The target is a Toprim domain-containing protein from Bacillota.

Target sequence: MGGKVIIVEGKTDAERLKSILAEPVTFVLTHGTPGPRALEAIEALRADEVYVFVDADFSGERIRRAVAEALPEARHLFTRKMYREIATTPLVHLAEVLMRAHFAVDLKAVRRAVEAEAEADPELRQALRRLYVRERRKPR

Starting nanobody sequence: QVQLQESGGGLVQAGGSLRLSCAASGSIADILLTTWYRQAPGKQREWVATMLSIGIKFYASSVEGRFTLSRDNAKNTVYLQMNSLKPEDTAVYYCNLRQDGKKYWGQGTQVTVSS

Folding the sequences together gives this model.
Amino acid sequence: MGGKVIIVEGKTDAERLKSILAEPVTFVLTHGTPGPRALEAIEALRADEVYVFVDADFSGERIRRAVAEALPEARHLFTRKMYREIATTPLVHLAEVLMRAHFAVDLKAVRRAVEAEAEADPELRQALRRLYVRERRKPR
Amino acid sequence: QVQLQESGGGLVQAGGSLRLSCAASGSIADILLTTWYRQAPGKQREWVATMLSIGIKFYASSVEGRFTLSRDNAKNTVYLQMNSLKPEDTAVYYCNLRQDGKKYWGQGTQVTVSS
């Protein structure tokens, strides 16, 4: 089959990554730790490159170990530590990870994500409120 | 924890230029996003420009071609070069840095463009 495969934990993860990719990628959903048959099916794809991009939690680590044992050539992609789940990771950070791994990324989609975040940024209002509250109560 | 201080604002005639600075109290080498916002009196805050950690920059259509983002990691400072200024650029400009899941805010710097 050739091309690139990204192993992800679930459908939402695949959808988020697909929204910012600008090249064809086959997504394989593990729905948990893959067994021997699932790993053989991935090998049967005969992809040029296999990547693992799963959440930074206990279940994700089990998936990575299973893939690393069966497919030692697979490359592992990671978010920064503070981003536990792909589903809640900012799209700009997912784009950063993919670009550093030499994926083609849809910069128009990333721009739209930046604009949407800036326009309706609830974290901006919440961050300012937390700063105000901390100043009145003093940090512990 | 990073504290930010904007500077470089002021009064300028239309067609003029200003360079805003956003100086950080700590290293900015690992910044995910650098964003400038502006807010004019009585209006909602407007996104101006964003720079990604890998150097890719996006600008609002109202400022594209006139404003340029840059940074100097050795000085822990982010810059917004504003050229060909117009009266509608009059606002308080705020910088925002996102690092390691946290957002850091400056206090703002006033830019006033007279006709």

All structures and binding outcomes described here are computational predictions, not measurements.

## Round 1: D30E/L32T/I54S/D100E

With D30E/L32T/I54S/D100E, the nanobody is predicted to bind far worse, and the starting design remains the parent sequence. Originally, binder D30 and D100 form salt bridges with target R80, while binder L32 rests against target R80 and H93, and binder I54 against target M99 and R100. Small polar replacements may weaken this packing, but the variant cannot be placed reliably, and no single mutation can be blamed.

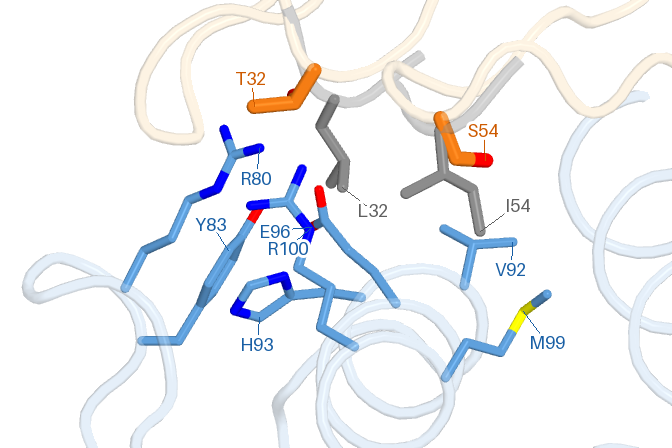
L32T and I54S overlaid on the parent pose near target R80, H93, M99 and R100, with old side chains gray, new ones orange and target residues blue. Each close-up shows one of several predicted models, with close polar atoms joined by dashes; the text counts only contacts that most of the models share.

## Round 2: G101P

G101P, in CDR3, is predicted to bind far better and becomes the parent sequence. The glycine only grazes target M82 and Y83, and the proline has no consistent partner. Elsewhere, binder L32 gains contact with target V92, and binder S53 adds hydrogen bonds to target R80 and E96. Proline restricts the backbone, so it may help by holding the loop in a favorable shape.

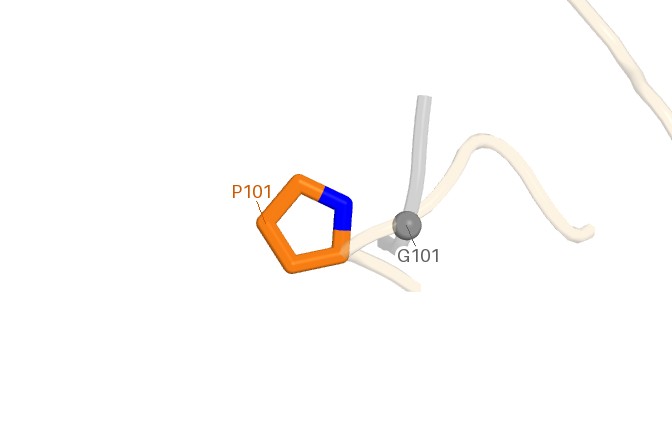
G101P, with the old binder overlaid on the new pose and no target residue near enough to draw.

## Round 3: K103D

The CDR3 charge reversal K103D outperforms the parent sequence in silico and is carried forward. The lysine pairs with target D121, whereas the aspartate forms salt bridges with target R125 and R129 as the binder repositions. Binder D100 also gains a bridge to target R129. Matching these arginines with acids appears to outweigh a new, potentially repulsive approach of binder R98 to target R129.

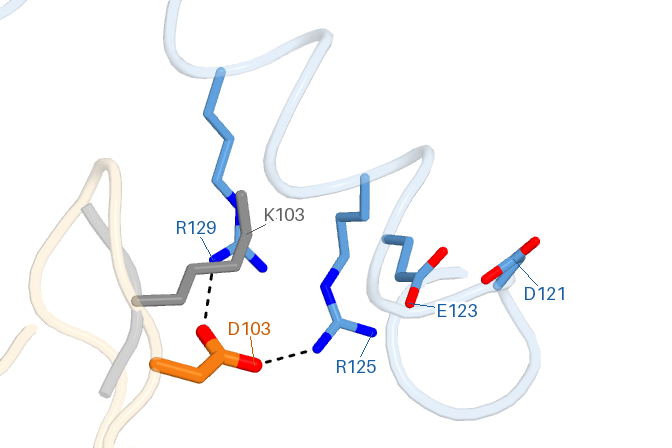
K103D with target D121, E123, R125 and R129.

## Round 4: I31A

I31A, in CDR1, is predicted to be harmless but no improvement, so the parent sequence stands. Isoleucine and alanine alike only brush target R80, suggesting that the larger side chain contributes little.

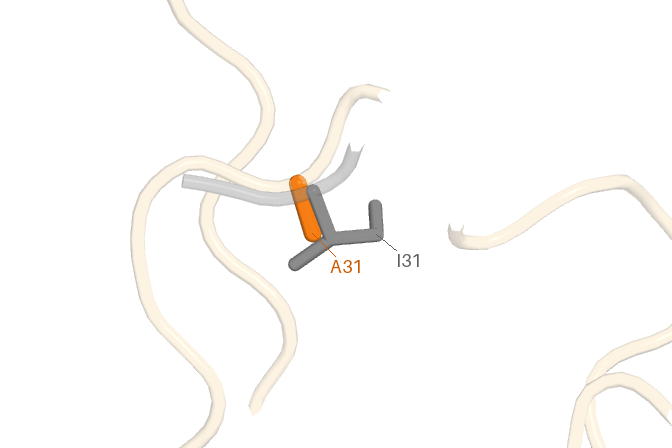
I31A, with no target residue near enough to draw.

## Round 5: I28T/S53A/P101K/D103S

By the model, I28T/S53A/P101K/D103S is far less likely to bind and is discarded. Binder I28 has no regular partner, but binder S53 hydrogen-bonds to target R80 and E96, and binder P101 now lies against target R129, R130 and V133. The variant has no dependable placement. Plausible causes include losing the serine hydroxyl, putting lysine among arginines, and removing the acid that pairs with target R125 and R129.

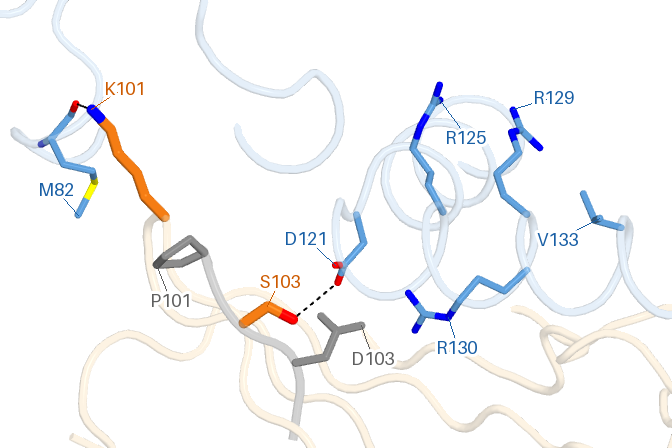
D103S and P101K with target R125, R129, R130 and V133.

## Round 6: D30K/L32F/D100T/K102P

D30K/L32F/D100T/K102P underperforms severely in silico and is not kept. At binder position 32, phenylalanine leaves the nonpolar target P90 and V92 for R80 and E96, retaining H93. Binder T100 meets target M82 instead of bonding to Y83 and R129, and binder D103 also loses its bridge to target R129. These losses may matter more than binder K30, which keeps the backbone hydrogen bond to target R80, or binder P102, which rests on target R129.

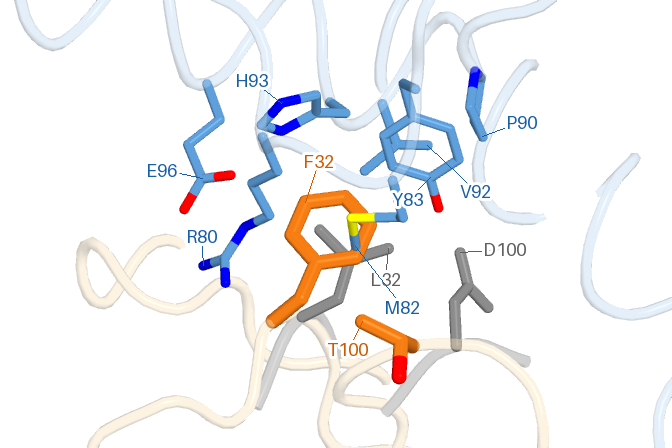
L32F and D100T with target R80, M82, Y83, V92 and H93.

## Round 7: F58E

The single CDR2 mutation F58E is predicted to be very harmful and is dropped. The phenylalanine ring lies along a target helix at V110, R111 and V114, and no credible complex emerges without it. Although glutamate could in principle pair with the arginine, it probably cannot replace the ring's hydrophobic cover over the valines.

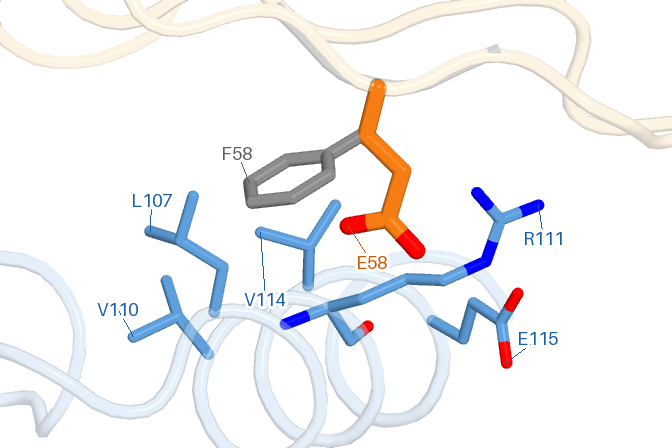
F58E overlaid on the parent pose near target L107, V110, R111 and V114.

## Round 8: D30R

Predicted binding is essentially unchanged by D30R, in CDR1, and the parent sequence stays. Both residues hydrogen-bond to target R80 through the backbone, which may explain why even a positive charge beside that arginine is tolerated.

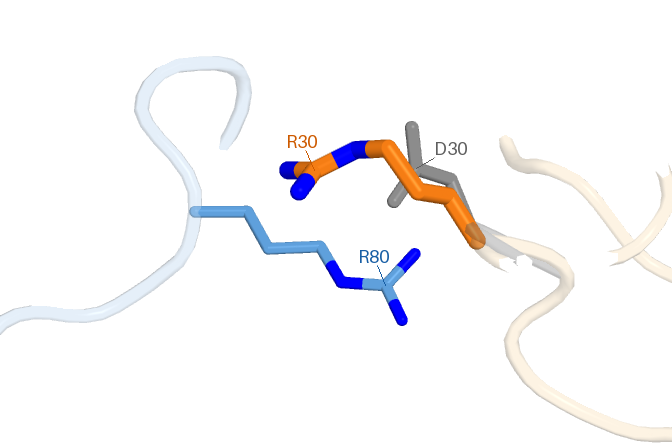
D30R with target R80.

## Round 9: D30Q/R98D/P101L/K102W

D30Q/R98D/P101L/K102W is predicted to bind worse and is set aside. Binder D98 gains a salt bridge to target R129 but faces a like charge at target E117, the arginine's former partner. Binder Q30 loses the backbone bond to target R80, and binder D100 loses target Y83. Contacts of the new leucine with target K81, M82 and V133, and of the tryptophan with target R130, apparently do not compensate.

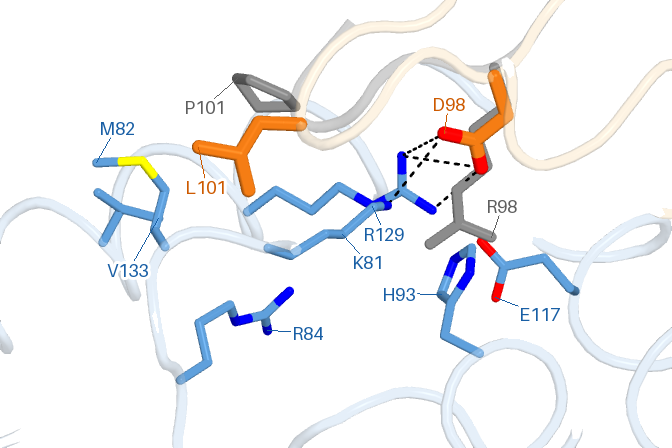
P101L and R98D with target K81, M82, E117, R129 and V133.

## Round 10: I56V/F58Y/D100E/K102R

I56V/F58Y/D100E/K102R makes binding far less likely, by the model, and is not retained. In the parent sequence, binder I56 contacts target M99, binder F58 covers target V110 and V114, binder D100 bonds to target Y83 and R129, and binder K102 is peripheral. Every substitution is conservative, and without a trustworthy pose the contacts cannot explain the loss.

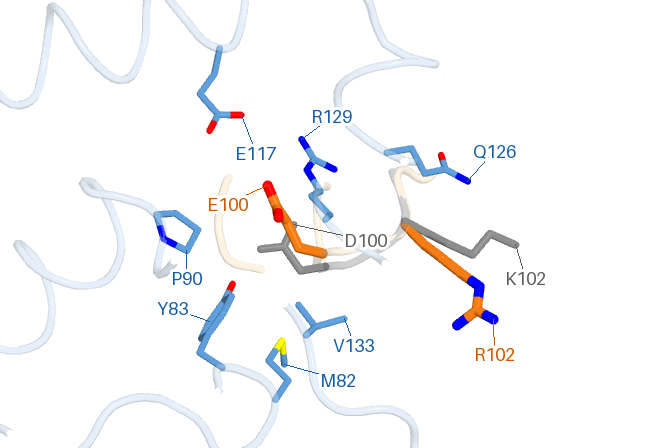
D100E and K102R overlaid on the parent pose near target Y83, Q126 and R129.

## Round 11: R98H

On its own, R98H in CDR3 is predicted to bind far worse, so arginine stays. Histidine hydrogen-bonds to target R125 but gives up the salt bridge to target E117. Binder W47 also loses target V114, and binder D103 its bridge to target R129. Arginine's reach and charge thus seem to support the wider interface, despite the like charge nearby.

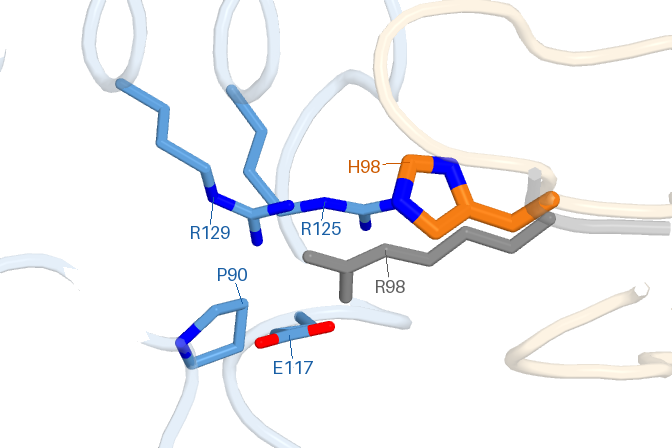
R98H with target P90, E117, R125 and R129.

## Round 12: L32T/I54L/D100S/D103S

In silico, L32T/I54L/D100S/D103S underperforms by a wide margin and is discarded. Binder L54 preserves isoleucine's contacts, but binder T32 keeps only target V92. The serines hydrogen-bond to target Y83, E117 and D121, while the bridges to target R125 and R129 disappear. The binder settles differently, and its framework residues Y37 and W47 lose contacts. Neutral hydrogen bonds may be poor substitutes for the charge pairs.

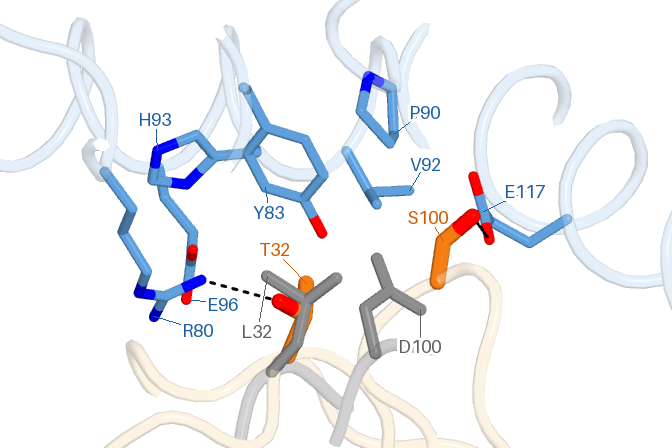
D100S and L32T with target Y83, P90, V92 and E117.

## Round 13: D30E/I31A/L33T/I56T

D30E/I31A/L33T/I56T is predicted to be helpful and becomes the parent sequence. Binder positions 30 and 31 meet target R80 as before. Binder T33 and T56 touch target V92 and M99, respectively, more lightly than their predecessors, while binder L52 gains contact with target V92. Local repacking may contribute, but the contacts neither clearly explain the gain nor single out a mutation.

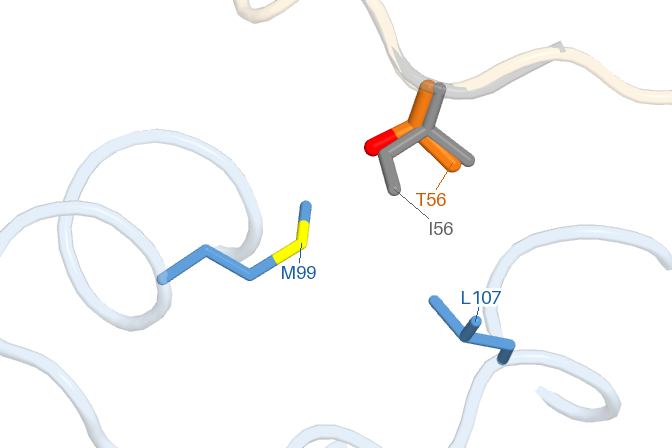
I56T with target M99 and L107.

## Round 14: I54K/N96K/R98D/P101Q

With I54K/N96K/R98D/P101Q, predicted binding is far worse, and the parent sequence holds. Binder K54 loses target M99, and binder position 96 remains marginal. Binder D98 pairs with target R80 instead of E117, and binder Q101 leaves target R129, R130 and V133 for K81. As the binder reorients, its L32 loses target P90 and V92, suggesting that several anchors are disturbed together.

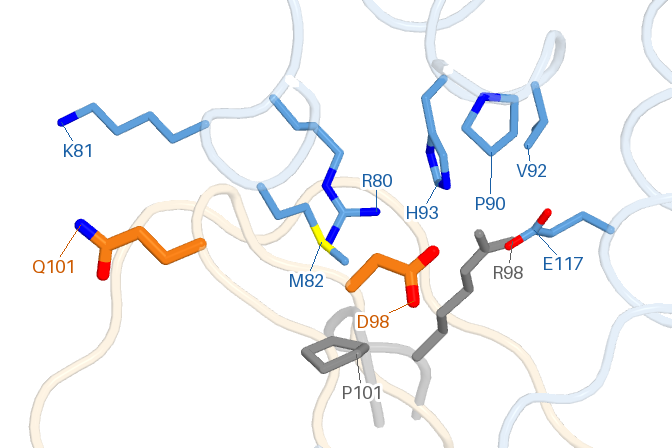
R98D and P101Q with target R80, K81, H93 and E117.

## Round 15: A31T/L52Y/R98G/D100I

A31T/L52Y/R98G/D100I is predicted to be very harmful and is not adopted. No reliable complex is obtained, but glycine and isoleucine cannot supply the former salt bridges to target E117 and R129. Tyrosine may also crowd target V92, where leucine fits, whereas binder position 31 has little contact to lose.

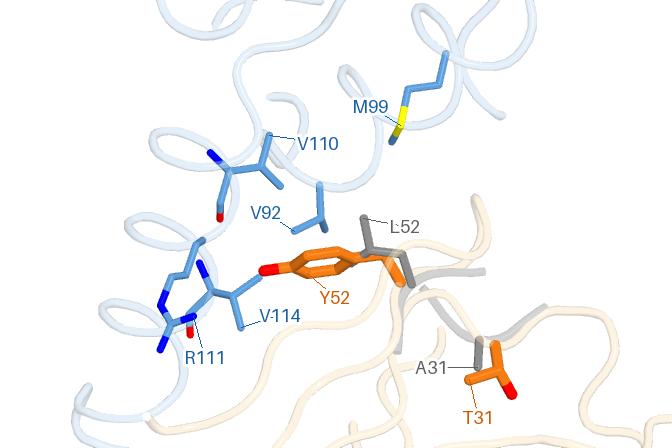
L52Y and A31T overlaid on the parent pose near target V92, M99, V110 and V114.

## What the predictions favor

The best design carries D30E/I31A/L33T/I56T/G101P/K103D and is predicted to bind far better than the start, with a confidently modelled interface.

Final sequence: QVQLQESGGGLVQAGGSLRLSCAASGSIAEALTTTWYRQAPGKQREWVATMLSIGTKFYASSVEGRFTLSRDNAKNTVYLQMNSLKPEDTAVYYCNLRQDPKDYWGQGTQVTVSS

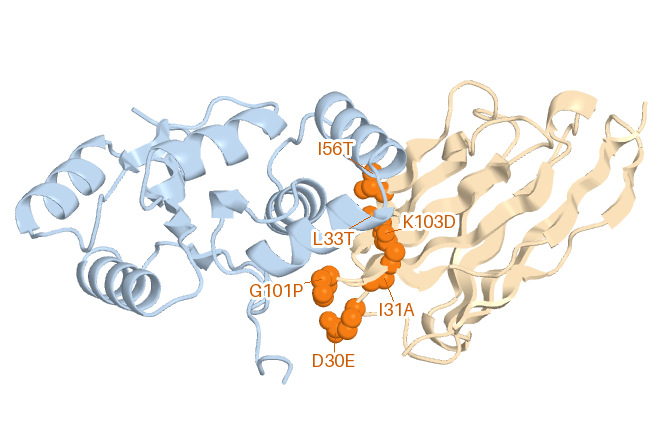
The final complex, with the target pale blue, the binder pale orange and side chains that differ from the start as orange spheres.

The predictions favor hydrophobic side chains against the target's helices. Binder F58 covers target L107, V110, R111 and V114, with binder Y37, W47 and T50 extending the patch toward target A118. Binder L32 and L52 meet target V92, and binder I54 meets target M99 and R100, beside a hydrogen bond from binder S53 to target E96.

In CDR3, they favor proline at 101 and complementary charges: arginine at 98 for target E117, aspartate at 100 for target Y83 and R129, and aspartate at 103 for target R125 and R129. Single mutations support the choices at binder positions 58, 98, 101 and 103, while the rest are inferred from contacts or combined mutations. Binder positions 30 and 31 tolerate change, and 33 and 56 accept threonine. The predictions argue against an acid at binder position 58, against replacing binder R98 and, less directly, against removing the CDR3 aspartates or making binder positions 32 and 54 polar.